# Side-chain edits in a nanobody against an Immunity protein 40 domain

A binder for this site has to cover nonpolar side chains that lie among several glutamates, without leaving those charges buried and unpaired. The target was an Immunity protein 40 domain-containing protein from Chlamydiota, and the binder was a 125-residue nanobody. All structures and binding effects reported here, however plausible, were computed rather than measured.

Target sequence: MLKQKIKEKIIQKAISLEKYGINDLAWSKEDAKSLINAIMKDEIGILGGDVYKLTLNRLEPLCDNWSCEPIGTGSEEEYYSKSKSESLKYIENYPIQSGEEILFSITFTEKIG

Starting nanobody: DVQLVESGGGLVQPGGSLRLSCAASGRTFSSRAMGWFRQAPGKEREFVVAILSDGSTIDAVSLEGRFTISRDNAKNTVYLQINSLRPEDTAVYYCASSVVQLARYLRNEIFYFYWGQGTLVTVSS

Structure prediction before any mutation:
């Protein structure tokens, strides 16, 4: 109950990319990390994500992305856990320069929200 | 864990039809994407068709719509209807299960975590 309300709140903090021609949602670094942590015990995996840079008048897709393929996992449960921890590491280690607004879109194994 | 058991394979004549079944047990069937793959002698396993939990389907383009997947969530069963059978359809047919609900991933066998043992279909004149 409380955890579900936290998840809904973080999902609602997403920035819609629709006005930039992309049918997707994205989050700041801290909001993306909070979302992944909020679903850590859920049977949801992460297939990967894309990185964008937002300026005053445009969204710039960067070449940076990540993917979480199930190669090297033995079970569904291992994939759920590994894909989320790998995604957290990628997002945490992503370099953000002073003044940049970097957004992360995340592709989950199923729709969240 | 999910266990999958295929049935309904056998010998059929060219131009005929066959319906394969895949009975699932264990985890919740209705929340999973289900797929059919096949492996002909001496060839790599290839994607045939898949069905998402919402009932939408994905076909292998090269199979020209001769393969139709359906699911019966009440019976935890997925079906493969094969029409206009050709000798090149001779293969072991595998049922597989995925947690992924995105069509663009389901053609790739690496996203399927559970597999049946297969059922042989032989098409000969």
């Amino acid at each position: 109950m409380l955890k579900q309300k936290i998840k809904e709140k973080i999902i609602q903090k997403a920035i819609s990319l629709e006005k930039y021609g992309i049918n997707d949602l994205a989050w700041s670094k801290e909001d993306a990390k909070s979302l992944i942590n909020a679903i850590m015990k859920d049977e949801i995996g992460i297939l990967g994500g894309d990185v964008y840079k937002l300026t005053l008048n445009r969204l710039e897709p960067l070449c940076d992305n990540w993917s979480c393929e199930p190669i090297g996992t033995g079970s569904e449960e291992e994939y759920y856990s590994k894909s989320k921890s790998e995604s957290l590491k990628y997002i945490e280690n992503y370099p953000i320069q002073s003044g940049e607004e970097i957004l992360f879109s995340i592709t989950f194994t199923e729709k969240i929200g | 864990d999910v266990q999958l058991v295929e049935s309904g394979g056998g010998l059929v004549q060219p131009g005929g039809s066959l319906r394969l079944s895949c009975a699932a047990s264990g985890r919740t069937f209705s929340s999973r994407a289900m797929g059919w793959f096949r492996q002909a002698p001496g060839k790599e396993r290839e994607f045939v068709v898949a069905i998402l939990s919402d009932g939408s389907t994905i076909d292998a383009v090269s199979l020209e719509g001769r393969f139709t997947i359906s699911r019966d969530n009440a019976k935890n069963t997925v079906y493969l209807q094969i029409n206009s059978l050709r000798p090149e359809d001779t293969a072991v047919y595998y049922c597989a299960s995925s947690v992924v609900q995105l069509a663009r991933y389901l053609r790739n066998e690496i996203f399927y975590f559970y597999w049946g043992q297969g059922t042989l279909v032989t098409v000969s004149s």

Residues are numbered sequentially along each chain, not by an antibody scheme. Each trial made one edit to the template, the best design up to that point.

## The aromatic residues of CDR3 and an arginine of CDR1

Trial 1 made Y105F in CDR3, where the tyrosine packed on L47, a strand residue of the target. In this binder, the edit did not appreciably alter predicted binding, and it was not kept. Phenylalanine retained L47 and added target T107, suggesting that the hydroxyl was dispensable.

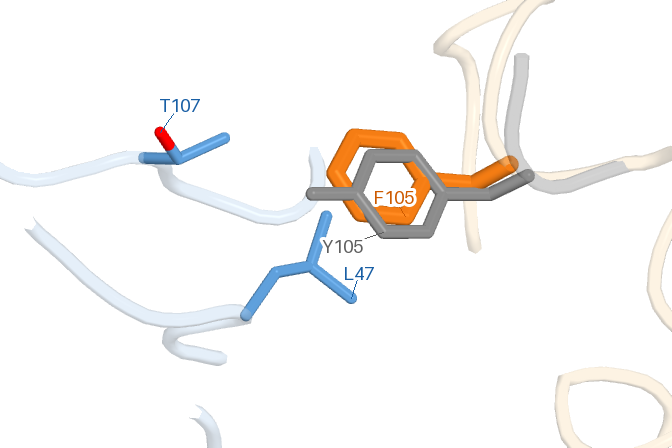
Y105F beside target L47 and T107, with the old side chain gray, the new one orange and target residues blue. These views use one predicted model apiece and draw its polar contacts as dashes; only those that persist from model to model count as bonds in the text.

In trial 2, R27G removed a CDR1 salt bridge to E77, on a target helix. Introducing it decreased the predicted affinity. Glycine made no steady contact, so the lost charge pair was the likely cost, perhaps along with a looser loop.

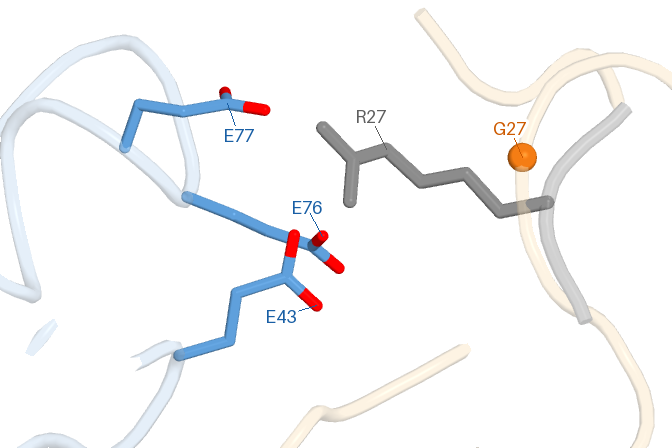
R27G with target E43, E76 and E77.

Trial 3, Y114W, enlarged a CDR3 ring that lay against target E76. The variant was expected to bind more weakly than the template. Tryptophan only grazed target G74, S75 and E76. Binder R32 and V99 gained some packing, but I110 lost target E69. The indole apparently fitted here less well than tyrosine.

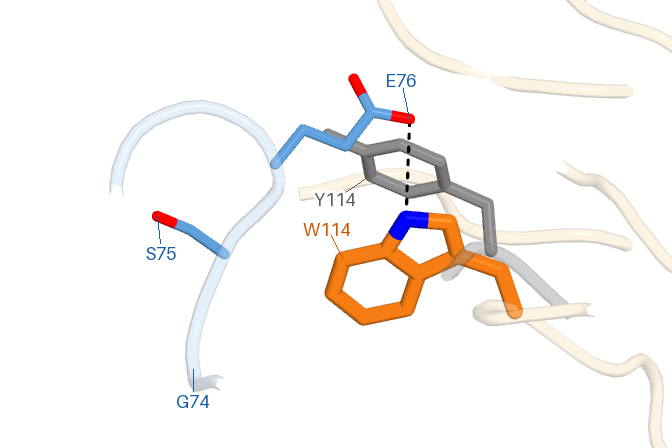
Y114W with target G74, S75 and E76.

Trial 4 tested F111W, at a CDR3 residue resting on target L47 and P70. The predicted affinity exceeded that of the template, and the variant became the new template. Tryptophan kept both contacts and reached target E69 and Y79, probably because its broader ring covered more of this largely nonpolar patch.

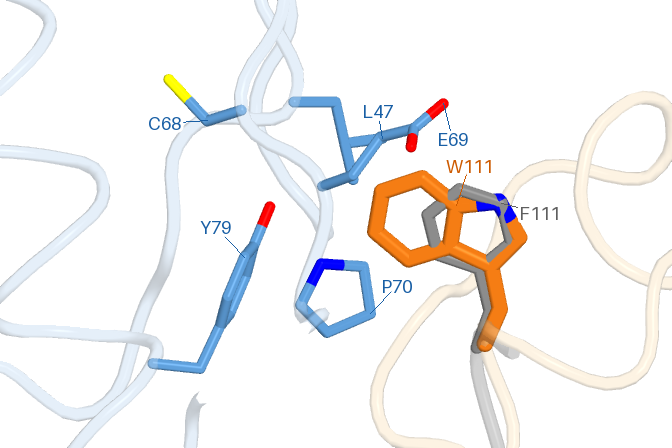
F111W with target L47, C68, E69, P70 and Y79.

Trial 5 repeated Y114W with W111 present, again replacing a tyrosine that packed on target E76. In this binder too, it reduced predicted binding. W114 packed only on target G74. Despite new contacts nearby, binder W111 lost target Y79 and F113 lost S75 and E76, suggesting that the larger ring disturbed its neighbours.

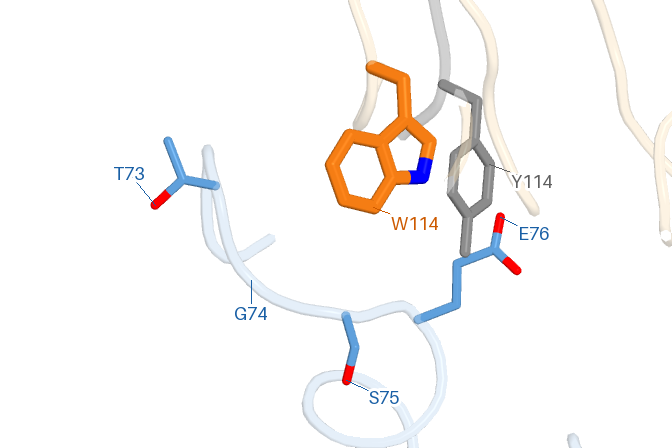
Y114W with target T73, G74, S75 and E76.

## CDR3 against the target helix and adjoining loop

Trial 6 made V99H, where the valine packed on E76 and Y80 of the target helix. Introducing histidine lowered the computed affinity. It kept both contacts, added target T109 and hydrogen-bonded to E76, including through a backbone interaction. These gains did not explain the outcome, though burying a polar ring may have cost more than they returned.

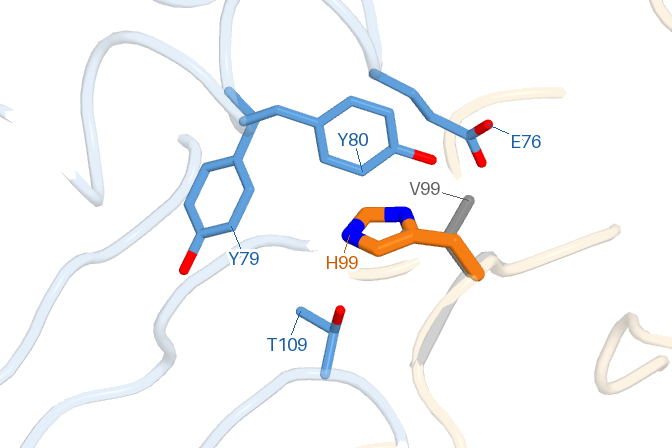
V99H with target E76, Y79, Y80 and T109.

In trial 7, F113N replaced a ring that spanned target P70, S75, E76 and Y79. The variant was predicted to bind far more weakly than the template. Asparagine held only P70, and binder W111 and Q101 also lost contacts. A small amide presumably could neither cover this surface nor support the surrounding loop.

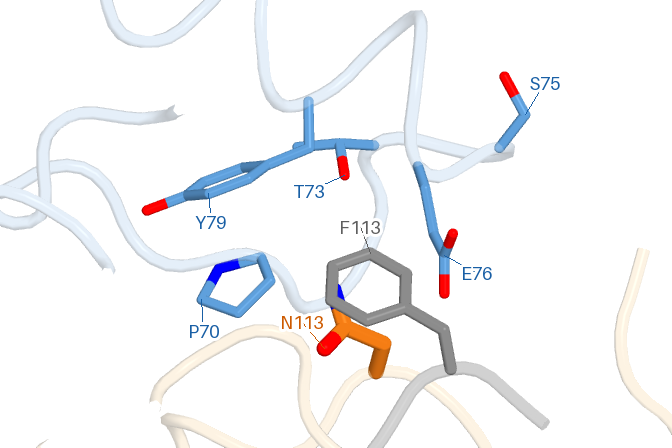
F113N with target P70, T73, S75, E76 and Y79.

Trial 8, W111L, removed the indole lying across target L47, E69, P70 and Y79. The modelled affinity trailed that of the template by a wide margin. Leucine touched only L47 and P70, so nonpolar character alone seemed insufficient.

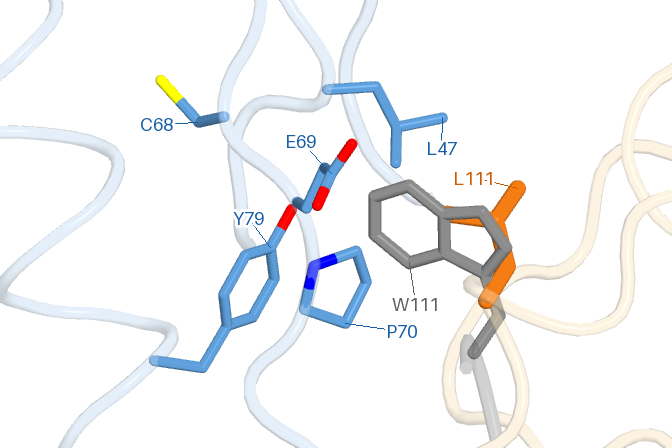
W111L with target L47, C68, E69, P70 and Y79.

Trial 9 replaced the same indole and its packing through W111M. The edit reduced predicted binding, though less severely than leucine had. Methionine also touched only target L47 and P70. Its flexible chain may have adapted better, but the four residues tried here pointed to a need for a broad, flat ring.

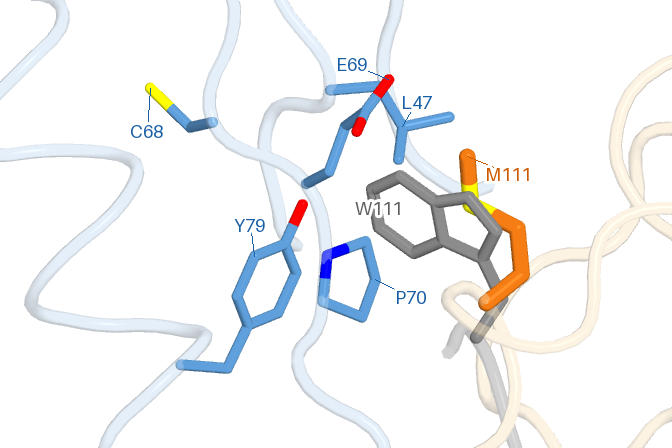
W111M with target L47, C68, E69, P70 and Y79.

## CDR1 and target E76

Trial 10 made R32G, removing a salt bridge to target E76. Introducing it decreased the predicted affinity. Glycine had no lasting contact with the target, and the glutamate lost a charge partner, which probably accounted for the decline.

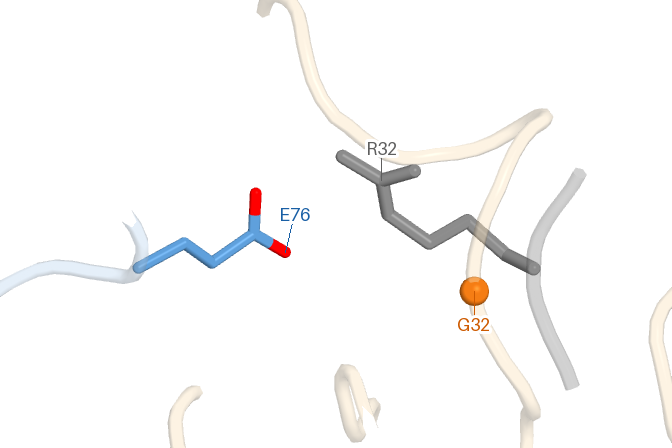
R32G with target E76.

In trial 11, R32N put a neutral amide in place of the same salt-bridging arginine. This variant was expected to bind less tightly than the template. Asparagine hydrogen-bonded to target E76, while binder F113 lost target S75. A neutral hydrogen bond apparently could not replace the charge pair.

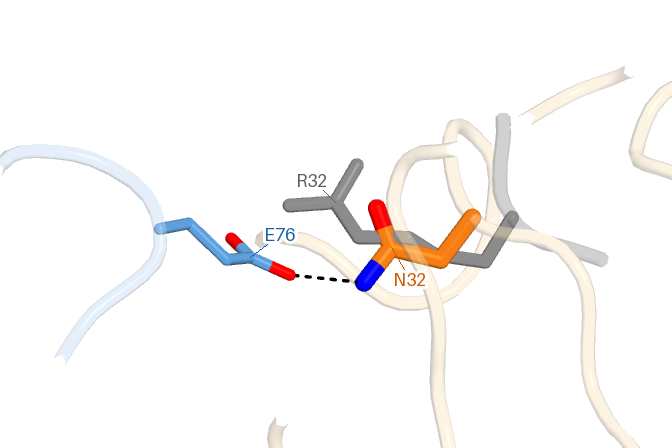
R32N with target E76.

## The aliphatic positions and periphery of CDR3

Trial 12, V100I, added one carbon to a valine that packed on target L47 in the template. The computed affinity fell below the template's. Isoleucine touched target T109 instead of L47, and binder Q101 lost its packing on target E110. The extra bulk may have shifted this segment.

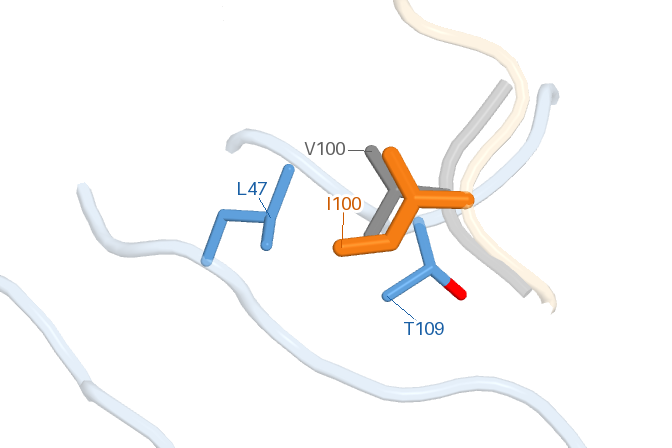
V100I with target L47 and T109.

Trial 13 made V100S at the same contact with target L47. In this binder, the edit sharply reduced predicted binding. Serine still touched L47, but binder V99 slid from target E76 and Y80 to Y79, and W111 traded Y79 for C68. Taken with trial 12, this suggested that both the size and the nonpolar surface of valine helped seat the loop.

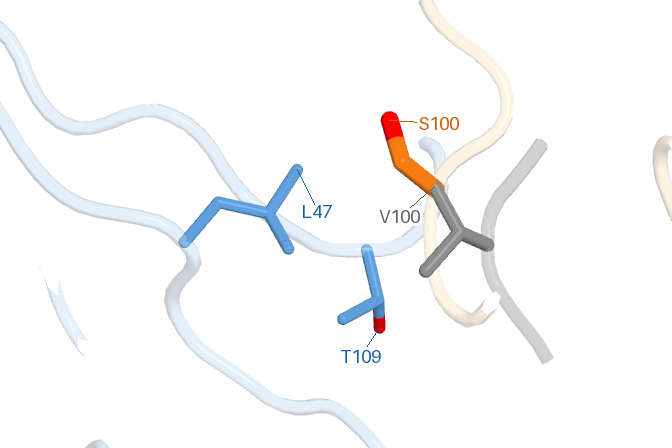
V100S with target L47 and T109.

In trial 14, V99Y placed a large ring where valine met target E76 and Y80. Introducing it lowered the modelled affinity. Tyrosine added target Y79 and T109, but binder W111 lost target E69 and Y114 lost E76. The ring probably gained its contacts by crowding other residues.

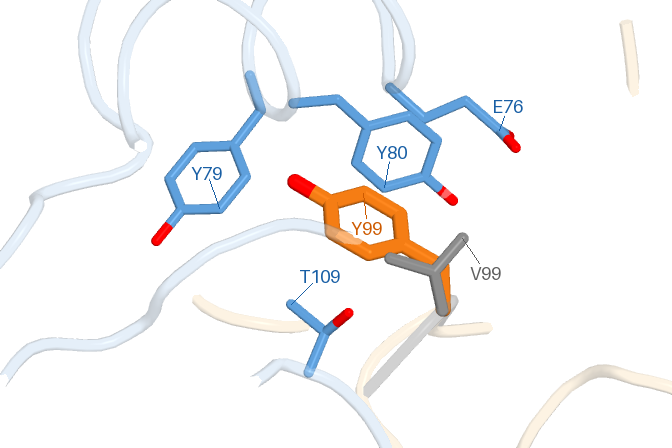
V99Y with target E76, Y79, Y80 and T109.

Trial 15 tested I110L, where isoleucine packed on E69 in a target loop. The variant was predicted to bind on par with the template and was not carried forward. Leucine contacted target I71 instead, apparently an even exchange.

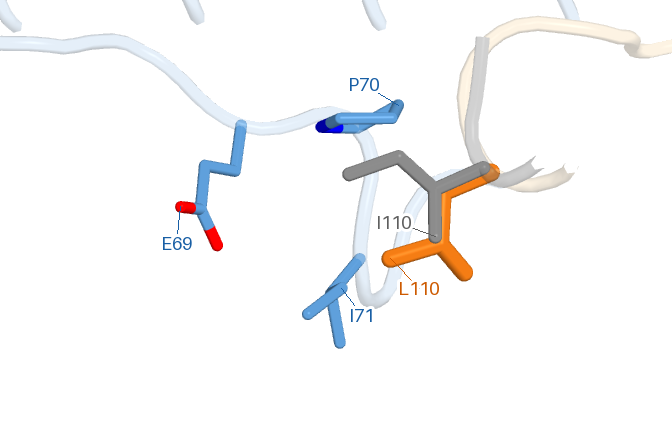
I110L with target E69, P70 and I71.

Trial 16, V99L, returned to the valine against target E76 and Y80. The predicted affinity trailed that of the template. Leucine kept both contacts and added target Y79 and T109, with no losses elsewhere, so the contacts offered no explanation.

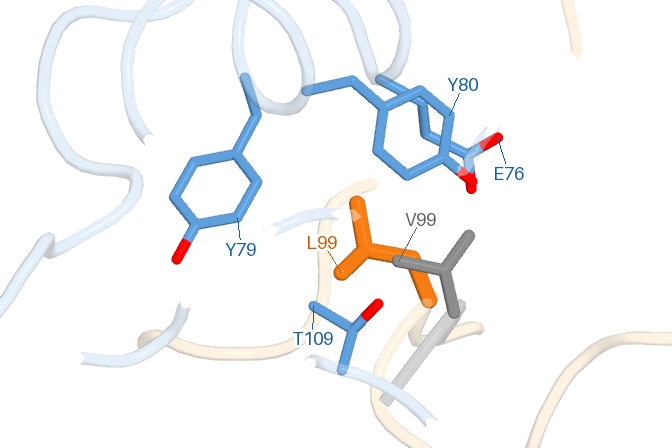
V99L with target E76, Y79, Y80 and T109.

Trial 17 made V99I at that same contact with target E76 and Y80. In this binder, the edit boosted predicted binding, and the variant became the template. Isoleucine touched the same four residues as leucine had, and binder Y114 gained a hydrogen bond to target E76. Unlike histidine, tyrosine and leucine, isoleucine shares valine's branch at the β-carbon, which may have preserved the loop's shape while adding packing.

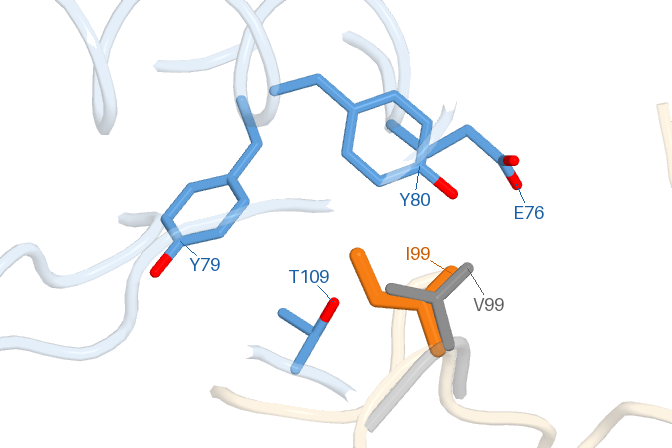
V99I with target E76, Y79, Y80 and T109.

In trial 18, R104S shortened an arginine that only brushed target T107. Introducing it left the predicted affinity essentially unchanged, and it was not kept. Serine made no steady contact, while binder L102 picked up target L47. With no salt bridge to lose, the arginine had probably contributed little.

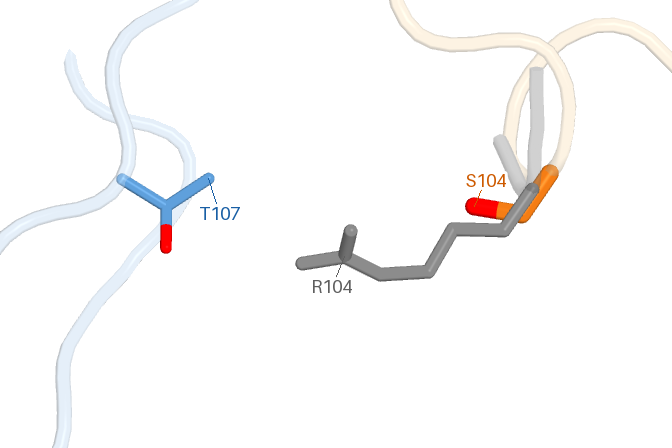
R104S with target T107.

## The final interface

The best design came from trial 17 and carried V99I/F111W. It was predicted to bind far better than the starting nanobody, although its modelled interface was only moderately confident.

Final nanobody: DVQLVESGGGLVQPGGSLRLSCAASGRTFSSRAMGWFRQAPGKEREFVVAILSDGSTIDAVSLEGRFTISRDNAKNTVYLQINSLRPEDTAVYYCASSIVQLARYLRNEIWYFYWGQGTLVTVSS

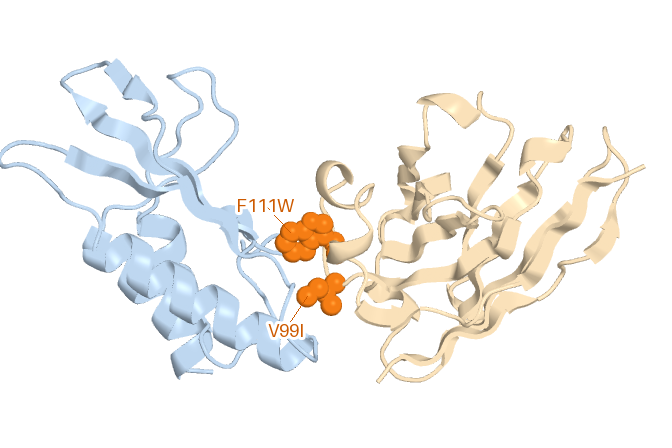
The final complex, with the target pale blue, the binder pale orange and the side chains changed by V99I/F111W as orange spheres.

The predictions favored a closely fitted nonpolar CDR3 surface over target L47, P70, Y79 and Y80. On the binder, this meant tryptophan at 111, phenylalanine at 113, valine at 100 and a β-branched residue, preferably isoleucine, at 99. Binder Q101 also paired its backbone with target T109, although that position was never edited.

For the target's acidic residues, the predictions favored arginines at binder positions 27 and 32. In the final model, R27 formed salt bridges with target E43, E76 and E77, and R32 with E76, which also accepted a hydrogen bond from binder Y114. Binder positions 104, 105 and 110 tolerated the one substitution tried at each.

The predictions argued against removing either CDR1 charge, placing small polar residues at 100 or 113, or replacing the ring at 111 with an aliphatic chain. They also disfavored tryptophan at 114, isoleucine at 100, and leucine or the rings tried at 99, where added contacts alone were a poor guide to predicted affinity.